# A nanobody against a Cyclobacterium DUF2147 protein

The target was a DUF2147 domain-containing protein from Cyclobacterium, possibly just one domain of it: MNLRQTQWLTKTVTLFFVSILTAFSFRAHAQIEGQWKDTEKGITIFIYEQEGKYFGRLISSEDAEQNKQIQENGKIVLLRDFEKKSDTKFCCGTIFQPKAKRTLDATLYLEDDKTLKINASYGFFSGTKYWKRL

The starting binder was a 119-residue nanobody: QVQLVESGGGLVQPGGSLRLSCAASGFTFSKYDMYWVRQAPGKGPEWLSHMDPSGTTTKYTDSVKGRFTISRDNAKNTLYLQMNSLKPDDTAVYYCVAGNIFDPDGFYWGQGTQVTVSS

Predicted starting complex, target first:
Amino acid sequence: MNLRQTQWLTKTVTLFFVSILTAFSFRAHAQIEGQWKDTEKGITIFIYEQEGKYFGRLISSEDAEQNKQIQENGKIVLLRDFEKKSDTKFCCGTIFQPKAKRTLDATLYLEDDKTLKINASYGFFSGTKYWKRL
Amino acid sequence: QVQLVESGGGLVQPGGSLRLSCAASGFTFSKYDMYWVRQAPGKGPEWLSHMDPSGTTTKYTDSVKGRFTISRDNAKNTLYLQMNSLKPDDTAVYYCVAGNIFDPDGFYWGQGTQVTVSS
Repeated sequence: MNLRQTQWLTKTVTLFFVSILTAFSFRAHAQIEGQWKDTEKGITIFIYEQEGKYFGRLISSEDAEQNKQIQENGKIVLLRDFEKKSDTKFCCGTIFQPKAKRTLDATLYLEDDKTLKINASYGFFSGTKYWKRL
Repeated sequence: QVQLVESGGGLVQPGGSLRLSCAASGFTFSKYDMYWVRQAPGKGPEWLSHMDPSGTTTKYTDSVKGRFTISRDNAKNTLYLQMNSLKPDDTAVYYCVAGNIFDPDGFYWGQGTQVTVSS
């Protein structure tokens, strides 16, 4: 095998392994962490894990006045203390509504890698909403 | 402007029946969760029943299950509460409430209608 063939085979094998690793990274099963959009409210929430529980921080809004308040107030945590029960179910947490000054009980469901279902209650009141992954 | 106007209250004997109506205007009725709430004298509000926008899912508090029936007519923008086997403890002002639990502005309330159950 001449030197030119050896360099070609080496480049081909290297590109193949990089492609495989990149594919595995992009094919990791869906996780709840990341950016989610409530298209009805025009807000973006960043979901993260901290100390075994899951939280959601308000990071932006399409409404200019609200977005200014988000940037000024910093870490507004809307989703609090969710517990992972399965790969798709996160229960026993709360949703804080700053304007209404109230807290909803909630459960989150990963319906698929791009859709988050939110079941919430406040006393007798209940409802369901869907967020989309960005 | 949002309006919810209850009617059909009144005086009734124990064991009797009443049908409450709630006429809605100023919003898209068919897109709202609807509730019945009552408040007896000297007591806090008691949430009685809930119906989803499509009218397919209902919830009742234990004290009215089997006696009260919530229904809605989205074509007429009207919510109903059929109340059967009424008891003196059912005496209260009954409110129609429209809302979305995720709406920071909360809920819209009617003026209420008085129901009195007395022997």

The site was mostly strand, with a hydrophobic patch at target L104, I118 and A120, an aromatic pair at F124 and F125, and a polar rim including K41, Q97, K99 and R102. Binder I101 and F102, in CDR3, lay against the strands, while binder Y35, W47, H50, K59 and F107 met the aromatic pair. Numbering is sequential along each chain, not by an antibody scheme.

All structures and binding effects here were computed rather than measured, and may be mistaken.

## CDR2 and the surface around the aromatic pair

The first candidate, D52N, made no appreciable difference to predicted binding. Neither side chain held a contact with the target, so removing this CDR2 charge had little to act on. The starting design remained the current lead.

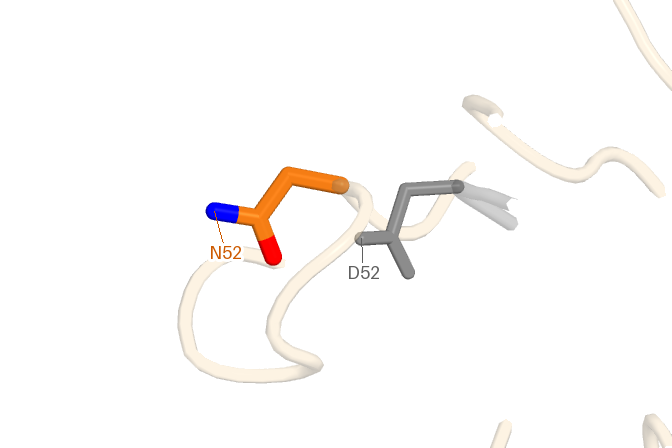
D52N, with the old side chain gray and the new one orange; target residues, blue in these close-ups, are too distant to appear here. Only one of the repeated predictions is pictured each time, with dashes for its possible hydrogen bonds; a bond that most other predictions lack is treated as absent in the text.

H50F gave a predicted loss. The CDR2 histidine had rested against target F124, and phenylalanine kept that contact while also reaching target S126. The extra contact did not explain the result, though a larger, wholly nonpolar ring may have fitted poorly here.

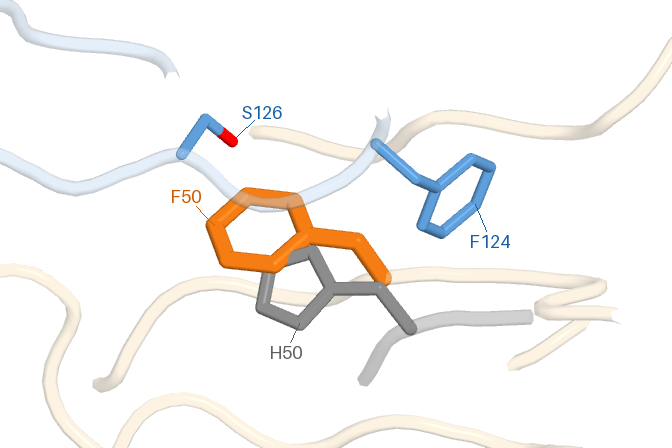
H50F beside target F124 and S126.

Together, D33Y, Y35P, D103Q and F107I were predicted to destabilize the complex. Binder Y33 settled against target S126, Q103 made a backbone hydrogen bond with target R102, and P35 and I107 still met target F125. Binder I101, however, lost target Y122. Proline may have strained the strand at position 35, but no mutation could be blamed individually.

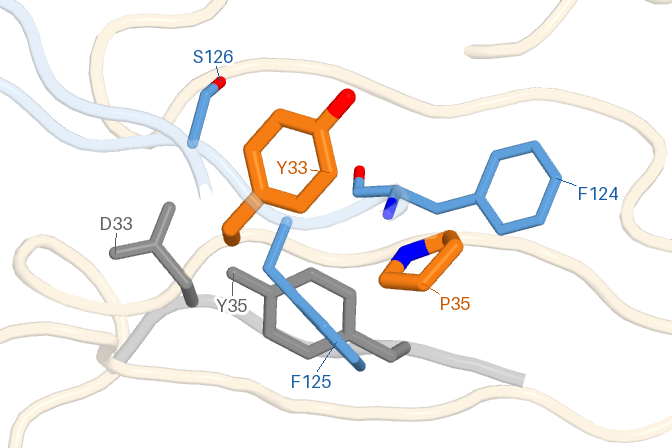
Y35P and D33Y near target F124, F125 and S126.

The combination D33R, H50D, I101V and D105E produced a predicted gain and became the current lead. Binder V101 kept isoleucine's backbone hydrogen bonds with target Q97 and R102, and picked up target A120 while giving up Y122, F125 and G127. Binder R33, like the aspartate, only grazed target S126. Position 50 let go of target F124, and position 105 lost its salt bridge to target K99.

Elsewhere, binder V37 and V97 reached target F124 and F125 respectively, and binder D103 gained a backbone hydrogen bond with target R102. Smaller residues at 50 and 101 may have let the surfaces reseat, although the credit belonged to the set.

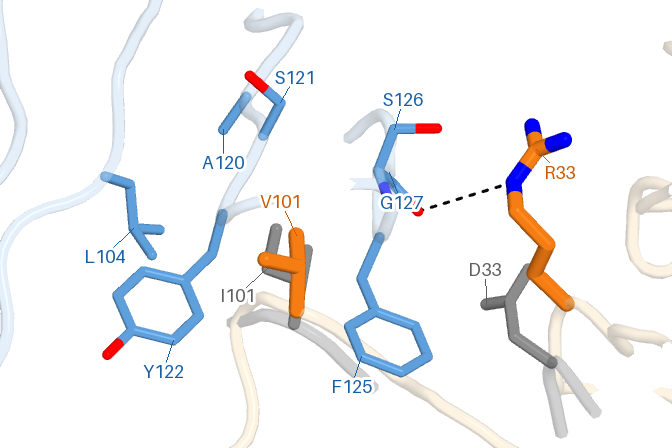
I101V and D33R with target L104, A120 and the stretch from S121 to G127.

A large predicted loss followed R33N, D50Y, K59L and F107M. The model could no longer place the binder reliably, leaving no new contacts to read. Of the replaced residues, only F107 had made substantial contact, with target F125. A ring at 50 had also fared poorly in H50F, but that was only one possible cause.

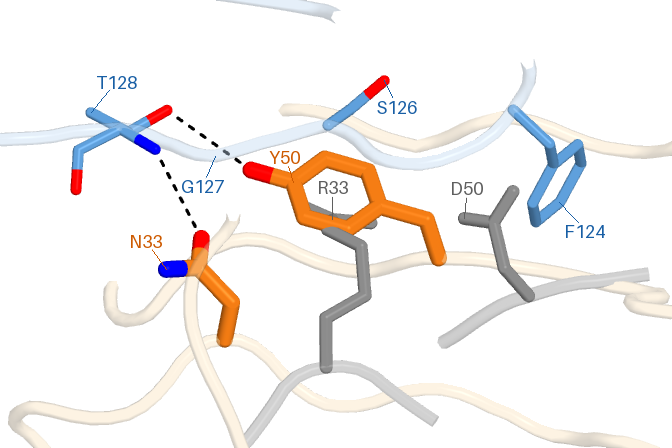
R33N and D50Y near target F124, S126, G127 and T128.

## The flanks of CDR3

With V97Y and N100Y, the binder was about as likely to bind as the current lead, by the model, and neither mutation was kept. Y97 met target F125 as valine had, and Y100 gained a hydrogen bond and close contact with target E40. Binder P104 moved against target Q97, A100 and R102, while D103 lost its backbone hydrogen bond. These changes may have cancelled out.

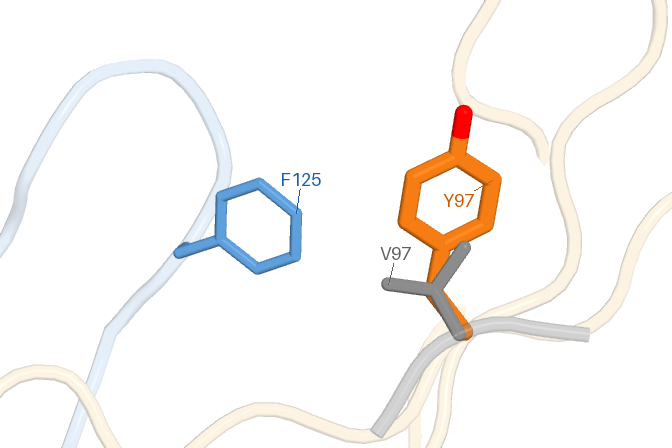
V97Y next to target F125.

T57S with G106S was predicted to stabilize the complex, and both were carried forward. Neither serine, in CDR2 or CDR3, held a target contact. Binder P104 gained target Q97 and A100, and D103 lost its bond to target R102, but a similar shift had brought no benefit in the previous candidate. The contacts left the gain unexplained, though replacing glycine could have stiffened the loop.

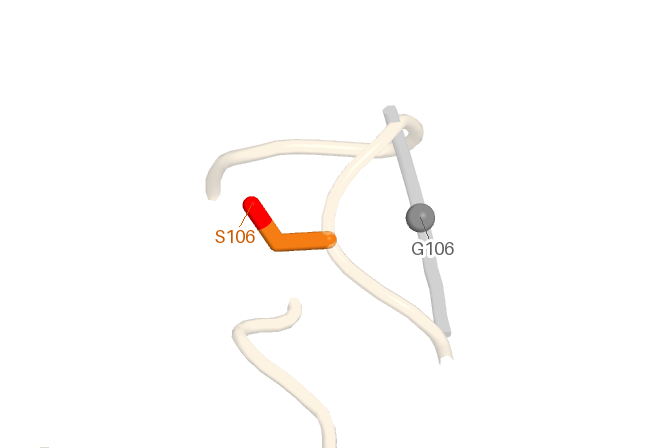
G106S, with the old binder laid onto the new pose and no target residue near enough to draw.

F107V, a predicted gain, gave the next lead. Valine kept phenylalanine's contact with target F125, and binder Y35 and framework W109 now reached target F124. The smaller hydrophobic side chain probably let the aromatic pair settle further into the nanobody's surface.

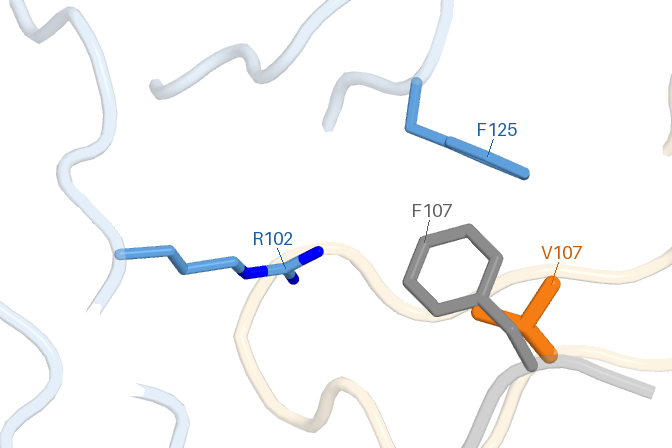
F107V with target R102 and F125.

## The CDR3 tip and its supporting residues

Pairing V97I with F102Y made the nanobody less likely to bind, by the model. Binder I97 touched target F124 as well as F125, but W109 lost F124. Binder Y102 retained phenylalanine's contacts, including target L104, I118 and A120, and added hydrogen bonds to the backbone of target I118, A120 and G127. Those bonds may not have repaid the cost of burying a hydroxyl, or isoleucine may have displaced W109.

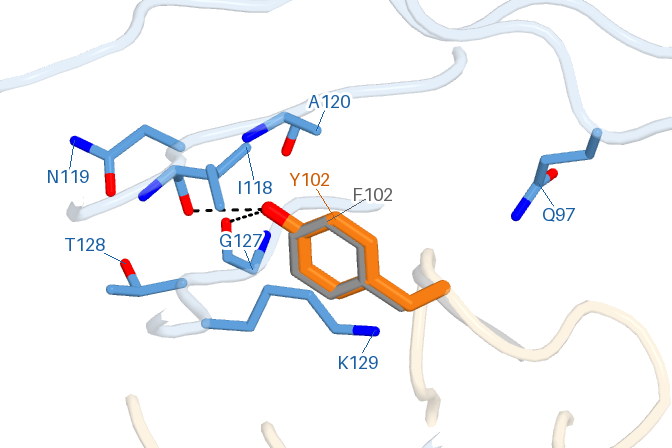
F102Y among target Q97, I118, A120 and G127 to K129.

Y35T alone was predicted to destabilize the complex severely. In the current lead, this CDR1 tyrosine lay against target F124 and F125 and hydrogen-bonded to the backbone of target S126. Threonine yielded no trustworthy arrangement, presumably because it was too short to do either job.

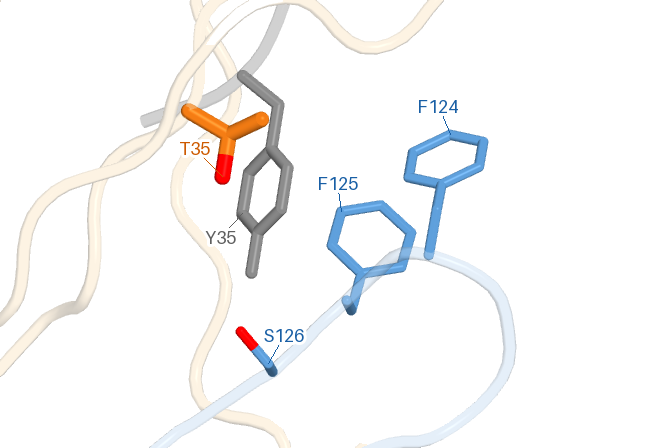
Y35T beside target F124, F125 and S126.

For V101H, the predicted loss was also large. Valine had nestled among target L104, A120, S121, Y122, F125 and S126, with backbone hydrogen bonds to target Q97 and R102. No dependable complex emerged with histidine, whose polar ring probably suited this snug, largely hydrophobic spot poorly.

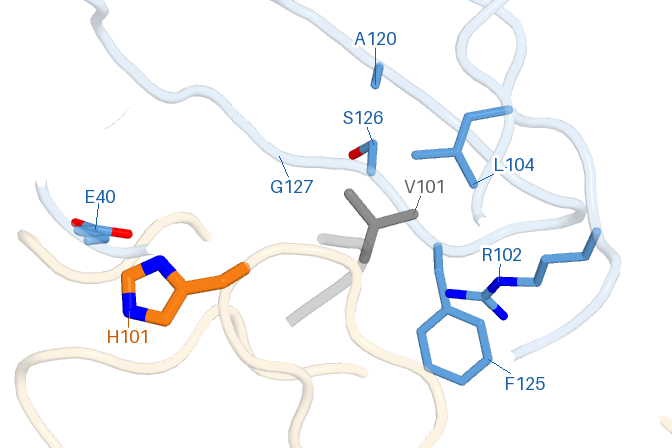
V101H laid onto the earlier design's pose, near target R102, L104, A120 and F125 to G127.

The candidate carrying Y35R, F102T, D103G and P104H was far less likely to bind, by the model, and its position on the target was uncertain. It removed the tyrosine serving the aromatic pair, the phenylalanine covering target I118 and A120, and the proline against target Q97, A100 and R102. Given Y35T, losing the tyrosine might have been enough.

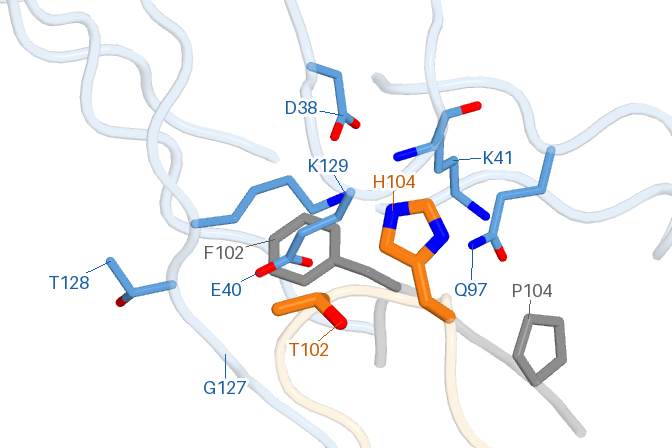
F102T and P104H laid onto the earlier design's pose, near target K41, Q97 and G127 to K129.

P104L left predicted binding essentially unchanged and was not kept. The leucine stayed against target R102 but exchanged target Q97 and A100 for Y122 and F125. Binder V101 gained target G127 while losing its backbone hydrogen bonds with target Q97 and R102. New hydrophobic contact seemed to offset the lost polar anchoring.

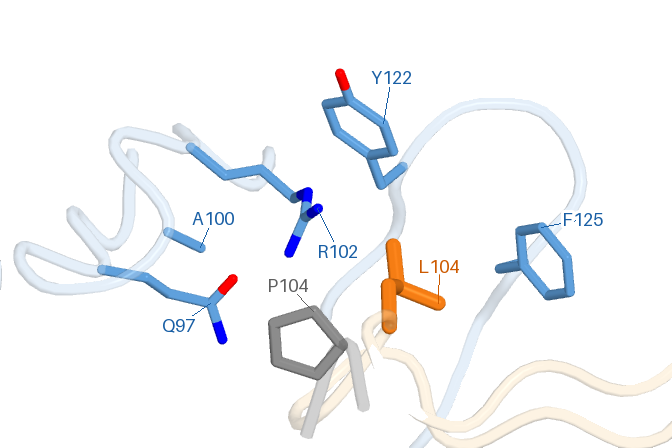
P104L with target Q97, A100, R102, Y122 and F125.

## Positions 33 and 101 along the target strand

R33Q, G99L, V101I and E105D together brought a large predicted loss. In the current lead, binder R33 hydrogen-bonded to the backbone of target S126, which glutamine only brushed. Binder L99 reached target F125, I101 traded target A120 for G127, and D105 did not recover the original salt bridge. Binder Y35 and V37 both lost target F124, suggesting that added CDR3 bulk had unseated the aromatic pair.

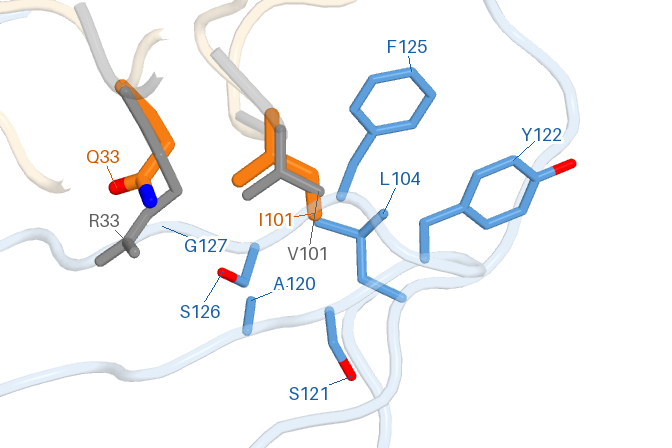
V101I and R33Q with target L104, A120 and S121 to G127.

Mutating V101 to glycine, V101G, was predicted to be strongly destabilizing. Glycine kept the backbone hydrogen bond with target R102 and formed one with the backbone of target S126, but lost the bond to target Q97 and all of valine's packing. Binder R33 also lost its bond to target S126. Main-chain bonding apparently could not replace a side chain filling this space.

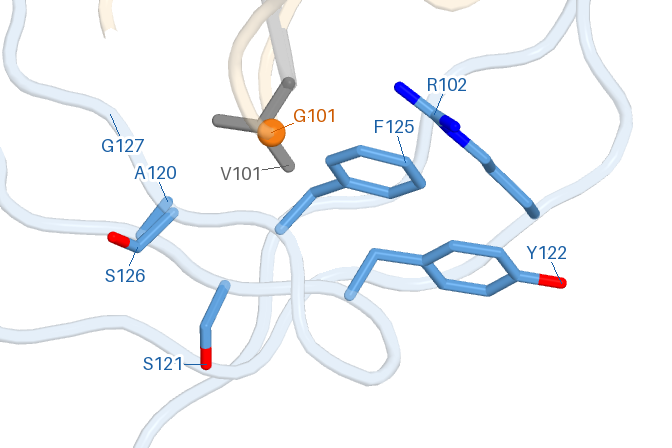
V101G near target R102, A120, Y122, F125 and S126.

Combining R33D, D50H, V101I and V107E made binding much less likely, by the model. Binder D33 lacked arginine's bond to target S126, H50 returned to target F124, and I101 kept valine's contacts while adding target G127. Binder W47 and K59 gained contacts with the aromatic pair, but V37 and V97 lost theirs, and F102 lost its backbone bond with target Q97. This resembled a retreat toward the starting arrangement, with the likely added cost of placing charged E107 against target F125.

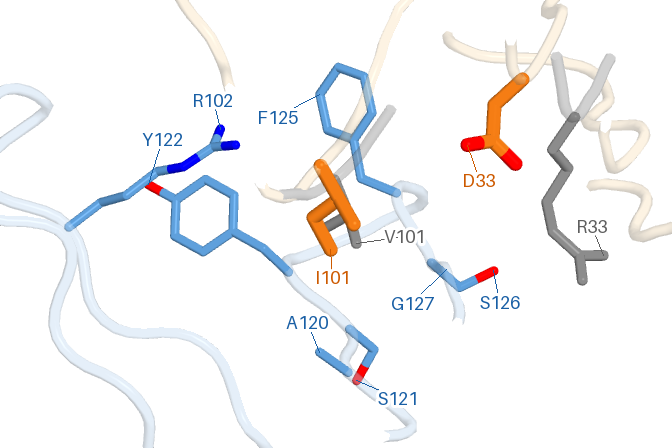
V101I and R33D near target R102, A120 and S121 to G127.

## What this target wants from a binder

The best design was the F107V candidate, which carried D33R, H50D, T57S, I101V, D105E, G106S and F107V. It showed a large predicted gain over the start, and its interface was modelled with confidence.

Its sequence was: QVQLVESGGGLVQPGGSLRLSCAASGFTFSKYRMYWVRQAPGKGPEWLSDMDPSGTSTKYTDSVKGRFTISRDNAKNTLYLQMNSLKPDDTAVYYCVAGNVFDPESVYWGQGTQVTVSS

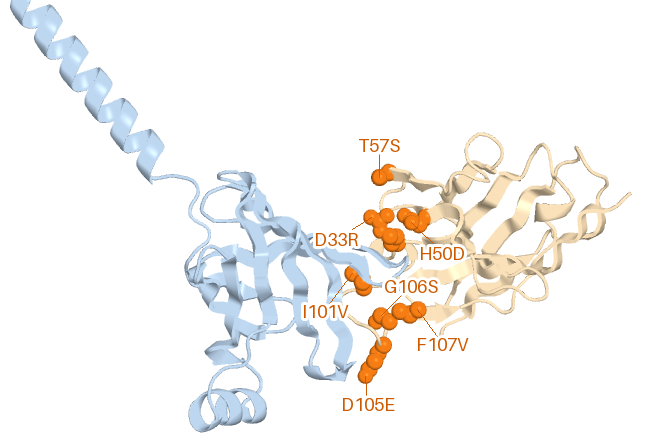
The whole final complex, with the target pale blue, the binder pale orange and side chains that differ from the start as orange spheres.

The predictions favored a hydrophobic cradle for target F124 and F125, built from binder Y35, V37, W47, V97, V107 and W109. Tyrosine at 35 supplied both a ring and a hydrogen bond to the target S126 backbone, and valine at 107 did better than phenylalanine. Arginine at 33 and aspartate at 50 accompanied the better designs, though neither was tested alone.

Against the target strands, the model favored a compact, branched hydrophobic residue at binder 101, with valine in the best design, and phenylalanine at 102. Their backbones bonded to target K41, Q97 and R102. Binder 104 accepted proline or leucine, and the salt bridge to target K99 appeared dispensable.

The predictions argued against shortening Y35, putting glycine or histidine at 101, and placing phenylalanine at 50. More tentatively, they disfavored a hydroxyl at 102 and a charge at 107. Extra contacts alone were a poor guide, since several candidates added them with no predicted benefit.